# A helical minibinder against a putative methyltransferase

The target was a putative AdoMet-dependent methyltransferase from the Terrabacteria group, possibly just one domain of it.

Target sequence: MATIKVLDIGFGTGVLTKKLYDDGYEIYGIDFSRKMLEIAKDKMPSAKLHQYDFSKGLPKELENIQFDYIISTYAMHHLEDKDKIKFINKLKKQLFNDGEIIIGDIAFETRALLEQCKIKTGEWDDEEIYIVFDELKKIFPKEDISFTTISHCAGIIQLKNYPNLYL

Starting 83-residue binder: RWRRRFLRSDRRRRRRASGSRGGGRTSDGRRESRRRILDVVEDFLDLVAEETRKEGAYSPEEVPAFFYRFQFYLRREERRRRR

The site combined a largely nonpolar surface, including target Leu20, Tyr74, Ile102 and Ile156, with charged edges. The binder covered it mainly with its third and fourth helices. All structures were computed, and binding changes came from a model's assessment of each predicted interface, not from measurement. Each mutant was compared with the parent sequence, the best design up to that point.

## The helices around target Ile156 and Tyr74

Glu42Met, in the binder's third helix, was predicted to impair binding. Methionine lay against target Ile156 as glutamate had, but the binder shifted and its Phe6 lost contact with target Val15 and Lys19. The local contacts did not explain that movement.

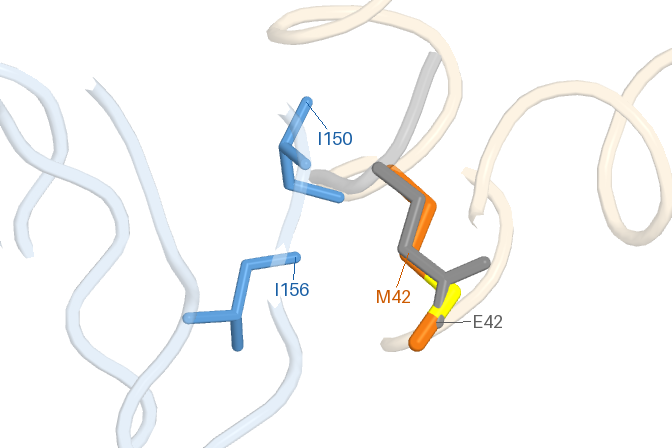
Glu42Met near target Ile150 and Ile156, with the old side chain gray, the new one orange and target residues blue. Only one of the repeated predictions is pictured each time, with dashes for its possible hydrogen bonds; only those that persist from model to model count as bonds in the text.

Phe67Tyr, in the fourth helix, left predicted binding unchanged. Either ring rested on target Tyr74, and the added hydroxyl found no partner on the target.

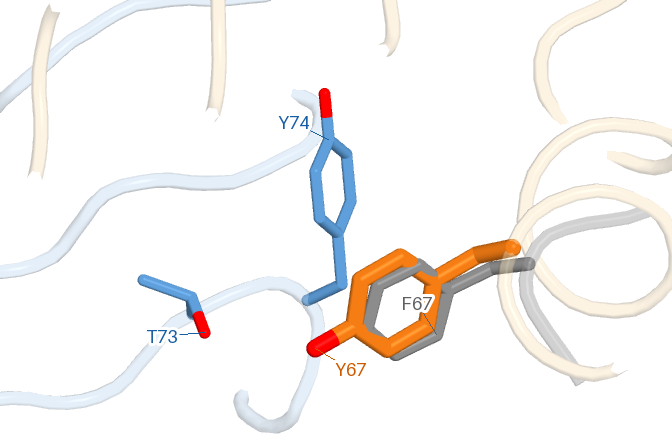
Phe67Tyr beside target Thr73 and Tyr74.

Ala17Met with Leu45Met was predicted to be helpful, and this mutant became the parent sequence. In a binder loop, Met17 reached target Tyr25, where alanine had made no lasting contact. Binder Met45 exchanged target Thr73 for Asp105 while keeping Tyr74, Gly104, Ile150 and Ile156. Flexible nonpolar chains may have fitted these surfaces better, though neither change was tested alone.

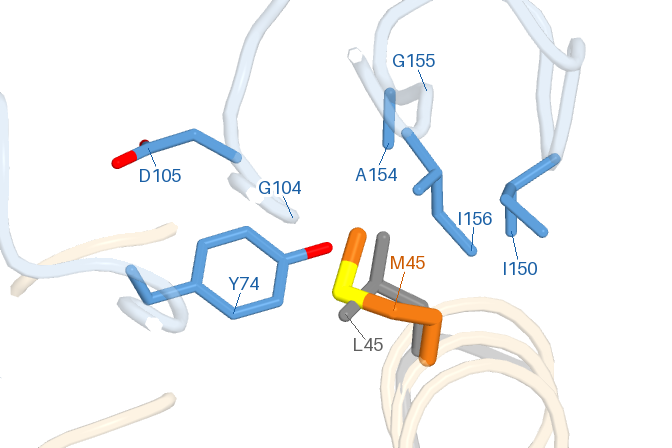
Leu45Met among target Tyr74, Gly104, Asp105, Ile150 and Ile156.

Pro64Leu improved predicted binding and was carried forward. Proline, early in the fourth helix, had touched target His77 and Ile106; leucine kept both and added Tyr74. Its longer nonpolar side chain probably filled the space better, even though neighbouring binder residues lost some contacts.

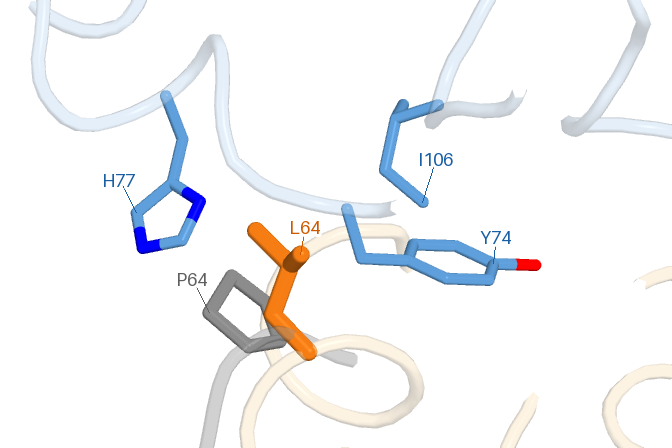
Pro64Leu with target Tyr74, His77 and Ile106.

## The loop at the target's N-terminus

Gly23Arg together with Phe67Tyr was predicted to be harmless, and the parent sequence stayed. Binder Gly23 had formed a backbone hydrogen bond with target Ile4, whereas arginine made no persistent contact. Binder Tyr67 remained on target Tyr74.

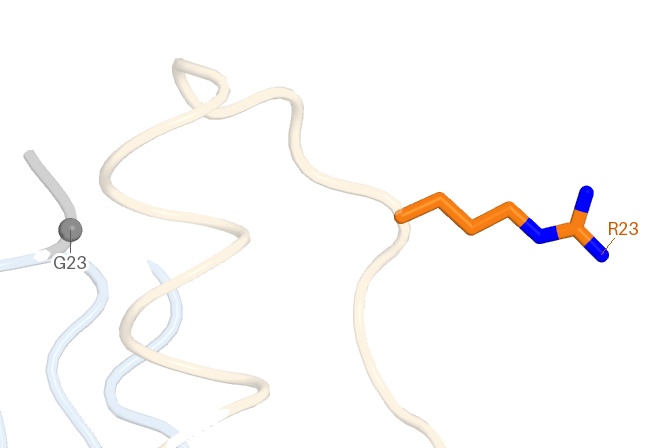
Gly23Arg, with the old binder laid onto the new pose and no target residue close enough to draw.

Gly23Arg alone also left predicted binding unchanged. This time arginine kept the bond to target Ile4, hydrogen-bonded to the Asp23 backbone and lay against Gly24 and Tyr25. Neither losing nor adding contacts here seemed to matter much.

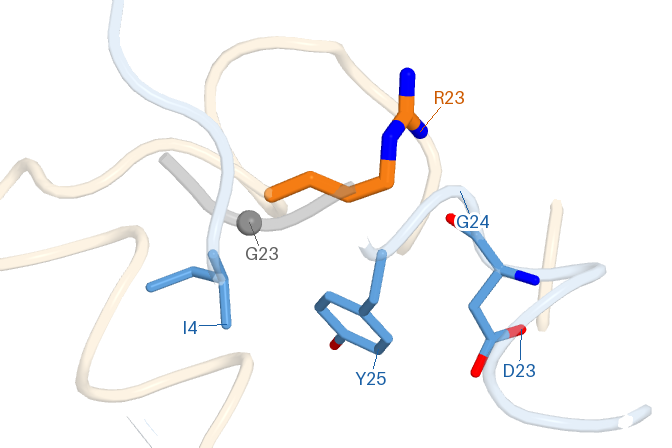
Gly23Arg beside target Ile4, Asp23, Gly24 and Tyr25.

## The fourth helix and its surroundings

With Leu64Lys and Gln71Met, predicted binding was unchanged. Binder Lys64 lost target Tyr74 but kept His77 and Ile106, adding a salt bridge to Glu128 and a hydrogen bond to Tyr130. Binder Met71 gave up glutamine's hydrogen bonds to target Thr13. Gains and losses may have cancelled, with lysine's long stem partly standing in for leucine.

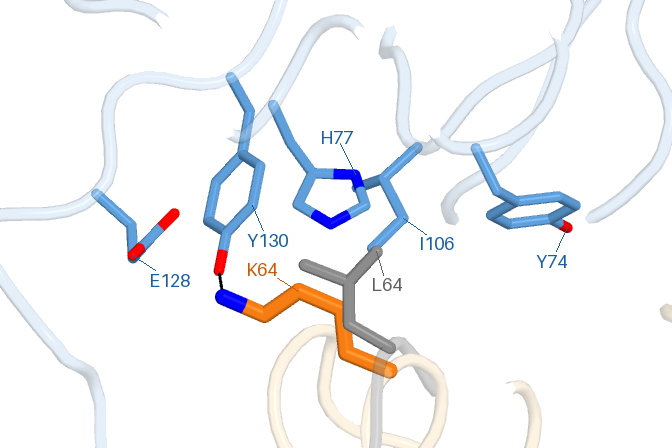
Leu64Lys among target Tyr74, His77, Ile106, Glu128 and Tyr130.

Arg14Gln, Tyr58Thr, Ala65Glu and Arg82Glu were together predicted to improve binding, giving a new parent sequence. Binder Gln14 lost arginine's salt bridge to target Asp22. In the loop before the fourth helix, Thr58 kept the backbone hydrogen bond to target His152 but shed tyrosine's packing on Cys117, Lys120 and His152. Neither new glutamate made a lasting target contact. Removing binder Arg82 from near target Lys18 may have eased repulsion, but the contacts did not clearly explain the gain.

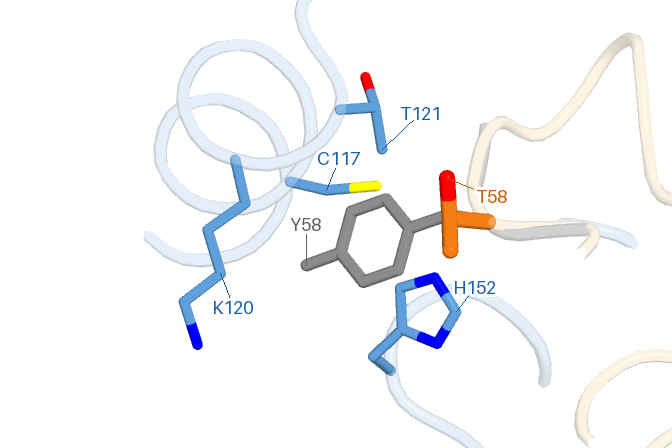
Tyr58Thr near target Cys117, Lys120, Thr121 and His152.

The combination of Arg30Lys, Val48Ile, Pro60Ser and Leu64Asn sharply reduced predicted binding. In the third helix, Lys30 traded a salt bridge with target Asp68 for one with Asp98, and Ile48 stayed on target Tyr74. Binder Ser60 lost target Cys117 and Trp124, while binder Asn64 lost target Tyr74 and Ile106. They formed hydrogen bonds to target Tyr130 and His77, respectively, but these small polar residues probably made poor substitutes for nonpolar packing. No single change could be blamed.

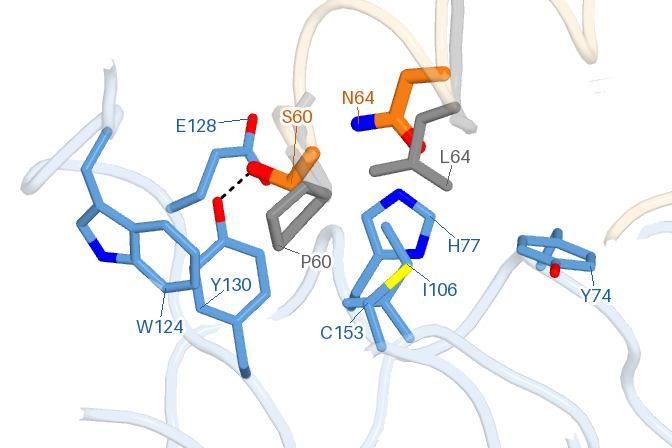
Pro60Ser and Leu64Asn near target Tyr74, His77, Ile106, Trp124 and Tyr130.

Asp10Ser, Val40Glu, Phe72Tyr and Arg75Asp were predicted to be harmless as a set. Binder Ser10 lost the salt bridge to target Lys19, and binder Glu40 left target Leu16 and sat near the like-charged Asp23. In the fourth helix, Tyr72 preserved phenylalanine's contacts, while Asp75 paired with target Lys43 in place of Asp42. Binder Arg79 took over the bridge to target Asp42, perhaps offsetting the losses.

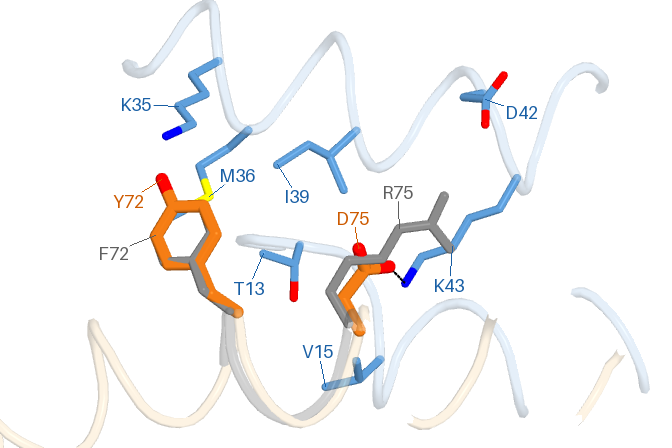
Phe72Tyr and Arg75Asp near target Thr13, Met36, Ile39, Asp42 and Lys43.

Predicted binding was reduced by Arg21Glu, Arg25Glu, Pro60Arg and Glu61Gln. Binder Arg25 had hydrogen-bonded to the backbone of target Ala2 and Thr3, packed against Phe96 and paired with Asp68; glutamate merely grazed Met1. Binder Arg60 gained a salt bridge to target Glu128 but lost Cys117 and Trp124. Binder Glu21 and Gln61 made no lasting contacts. The loss of the loop anchor or of proline's packing could have been responsible.

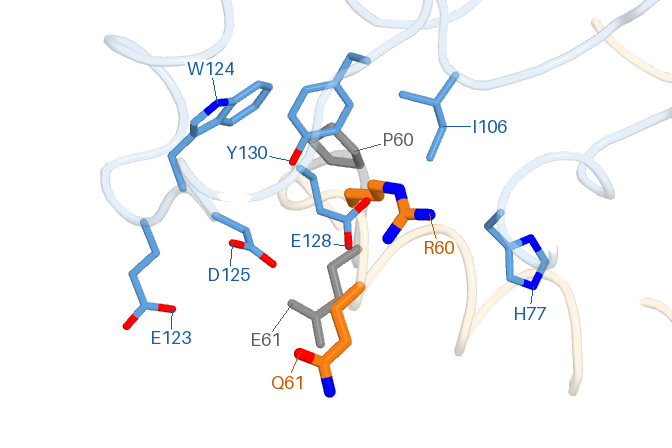
Pro60Arg and Glu61Gln near target Ile106, Trp124, Asp125, Glu128 and Tyr130.

## The edge at target Asp42 and Lys43

Asp39Glu with Arg75Ser made no appreciable difference to predicted binding. Neither acid at binder position 39 engaged the target. Binder Ser75 lost arginine's packing on target Ile39 and its salt bridge to Asp42, instead touching Thr13 and hydrogen-bonding to Lys43.

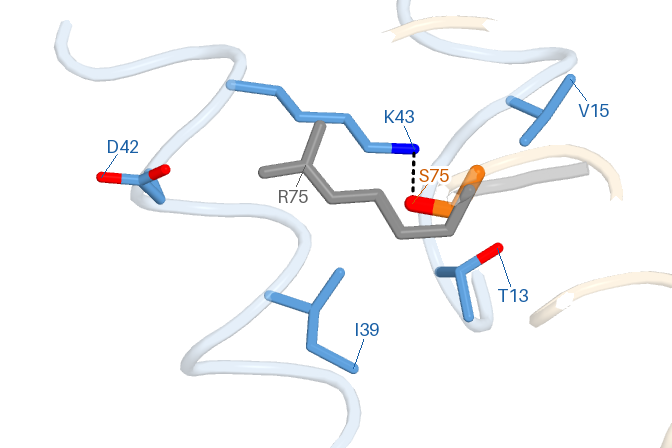
Arg75Ser with target Thr13, Ile39, Asp42 and Lys43, in the double mutant.

Arg75Ser by itself was likewise predicted to be harmless, and serine made the same contacts. Arginine had been close to both target Asp42 and Lys43, so its attraction to one may have been offset by repulsion from the other.

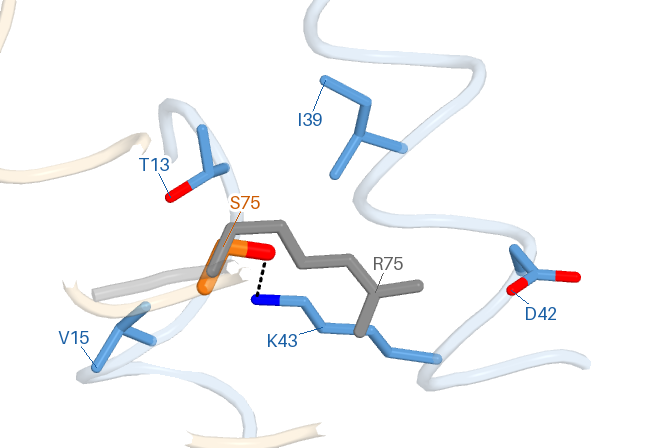
Arg75Ser with target Thr13, Ile39, Asp42 and Lys43, in the single mutant.

## The central surface and its margins

Arg21His, Leu38Lys, Met45Leu and Pro60Asp were jointly predicted to be harmful. Binder His21, like arginine, only brushed the target. In the third helix, Lys38 lost target Ile102, and Leu45 exchanged target Asp105 for Thr73 again. Binder Asp60 hydrogen-bonded to target Tyr130 but lost Ile106 and Cys117. Charges replacing nonpolar residues were a plausible cause, although undoing Met45 may also have contributed.

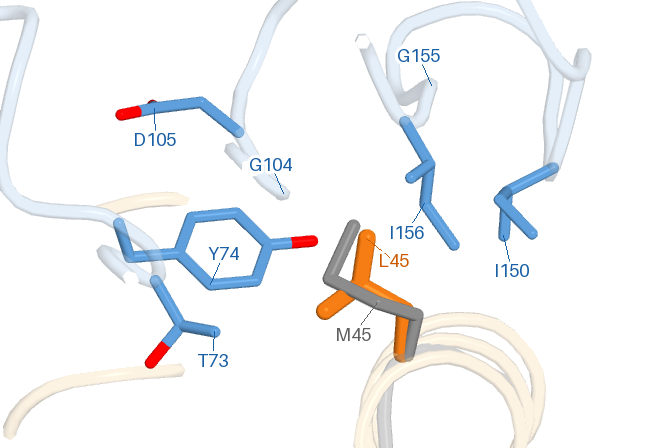
Met45Leu among target Thr73, Tyr74, Gly104, Asp105, Ile150 and Ile156.

Gly23Arg and Phe67Tyr, now made in the updated parent sequence, left predicted binding unchanged. Binder Arg23 kept its backbone bond to target Ile4 and lay along Asp23, Gly24 and Tyr25, while binder Tyr67 stayed on target Tyr74. The extra loop contacts again brought no evident benefit.

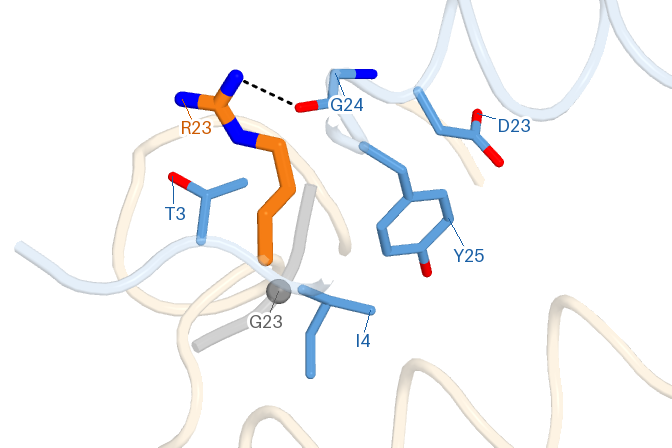
Gly23Arg near target Thr3, Ile4, Asp23, Gly24 and Tyr25.

Glu78Gln, late in the fourth helix, was predicted to be harmless. Glutamine gave up the salt bridge to target Lys43, hydrogen-bonded to the Val15 backbone and touched Lys18. Binder Arg75 also changed partners, suggesting that this edge allowed several comparable arrangements.

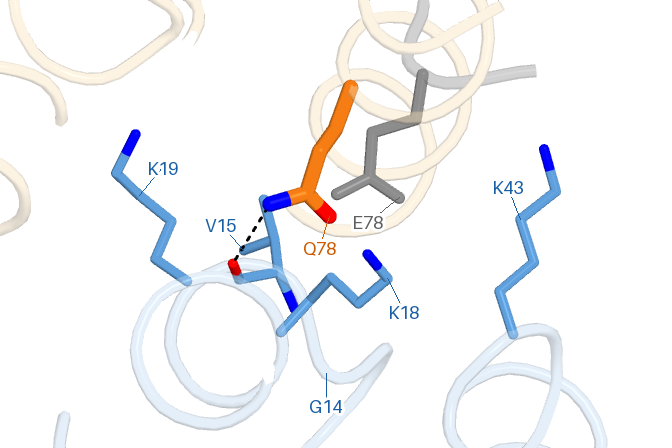
Glu78Gln near target Val15, Lys18 and Lys43.

## What the target wanted from a binder

The best design carried Arg14Gln, Ala17Met, Leu45Met, Tyr58Thr, Pro64Leu, Ala65Glu and Arg82Glu. Its interface was modelled with confidence, and its predicted binding was greatly improved over the start.

Final sequence: RWRRRFLRSDRRRQRRMSGSRGGGRTSDGRRESRRRILDVVEDFMDLVAEETRKEGATSPEEVLEFFYRFQFYLRREERRRER

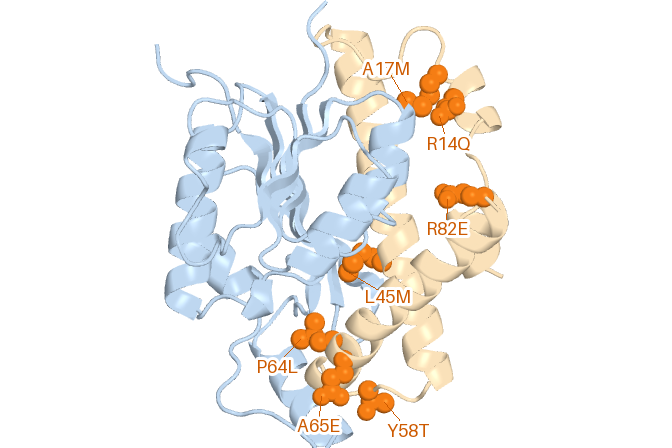
The final complex, with the target pale blue, the binder pale orange and side chains differing from the start as orange spheres.

The predictions favored nonpolar coverage of the target's central surface. Binder Leu64, against target Tyr74, His77 and Ile106, had the clearest support. Met45 over target Ile150 and Ile156, Leu38 on target Ile102, and Pro60 against target Trp124 and Tyr130 were supported only by combined changes, as was binder Arg25 beside target Asp68. Binder Ile37, Val41 and Phe44 also packed in the interface but were never varied.

Binder position 67 accepted either phenylalanine or tyrosine, and positions 23, 75 and 78 tolerated different polar contacts without gain. The predictions argued against methionine in place of Glu42. More tentatively, they disfavored polar or charged replacements for Pro60, a short polar residue at 64, lysine at 38 and an acid at 25.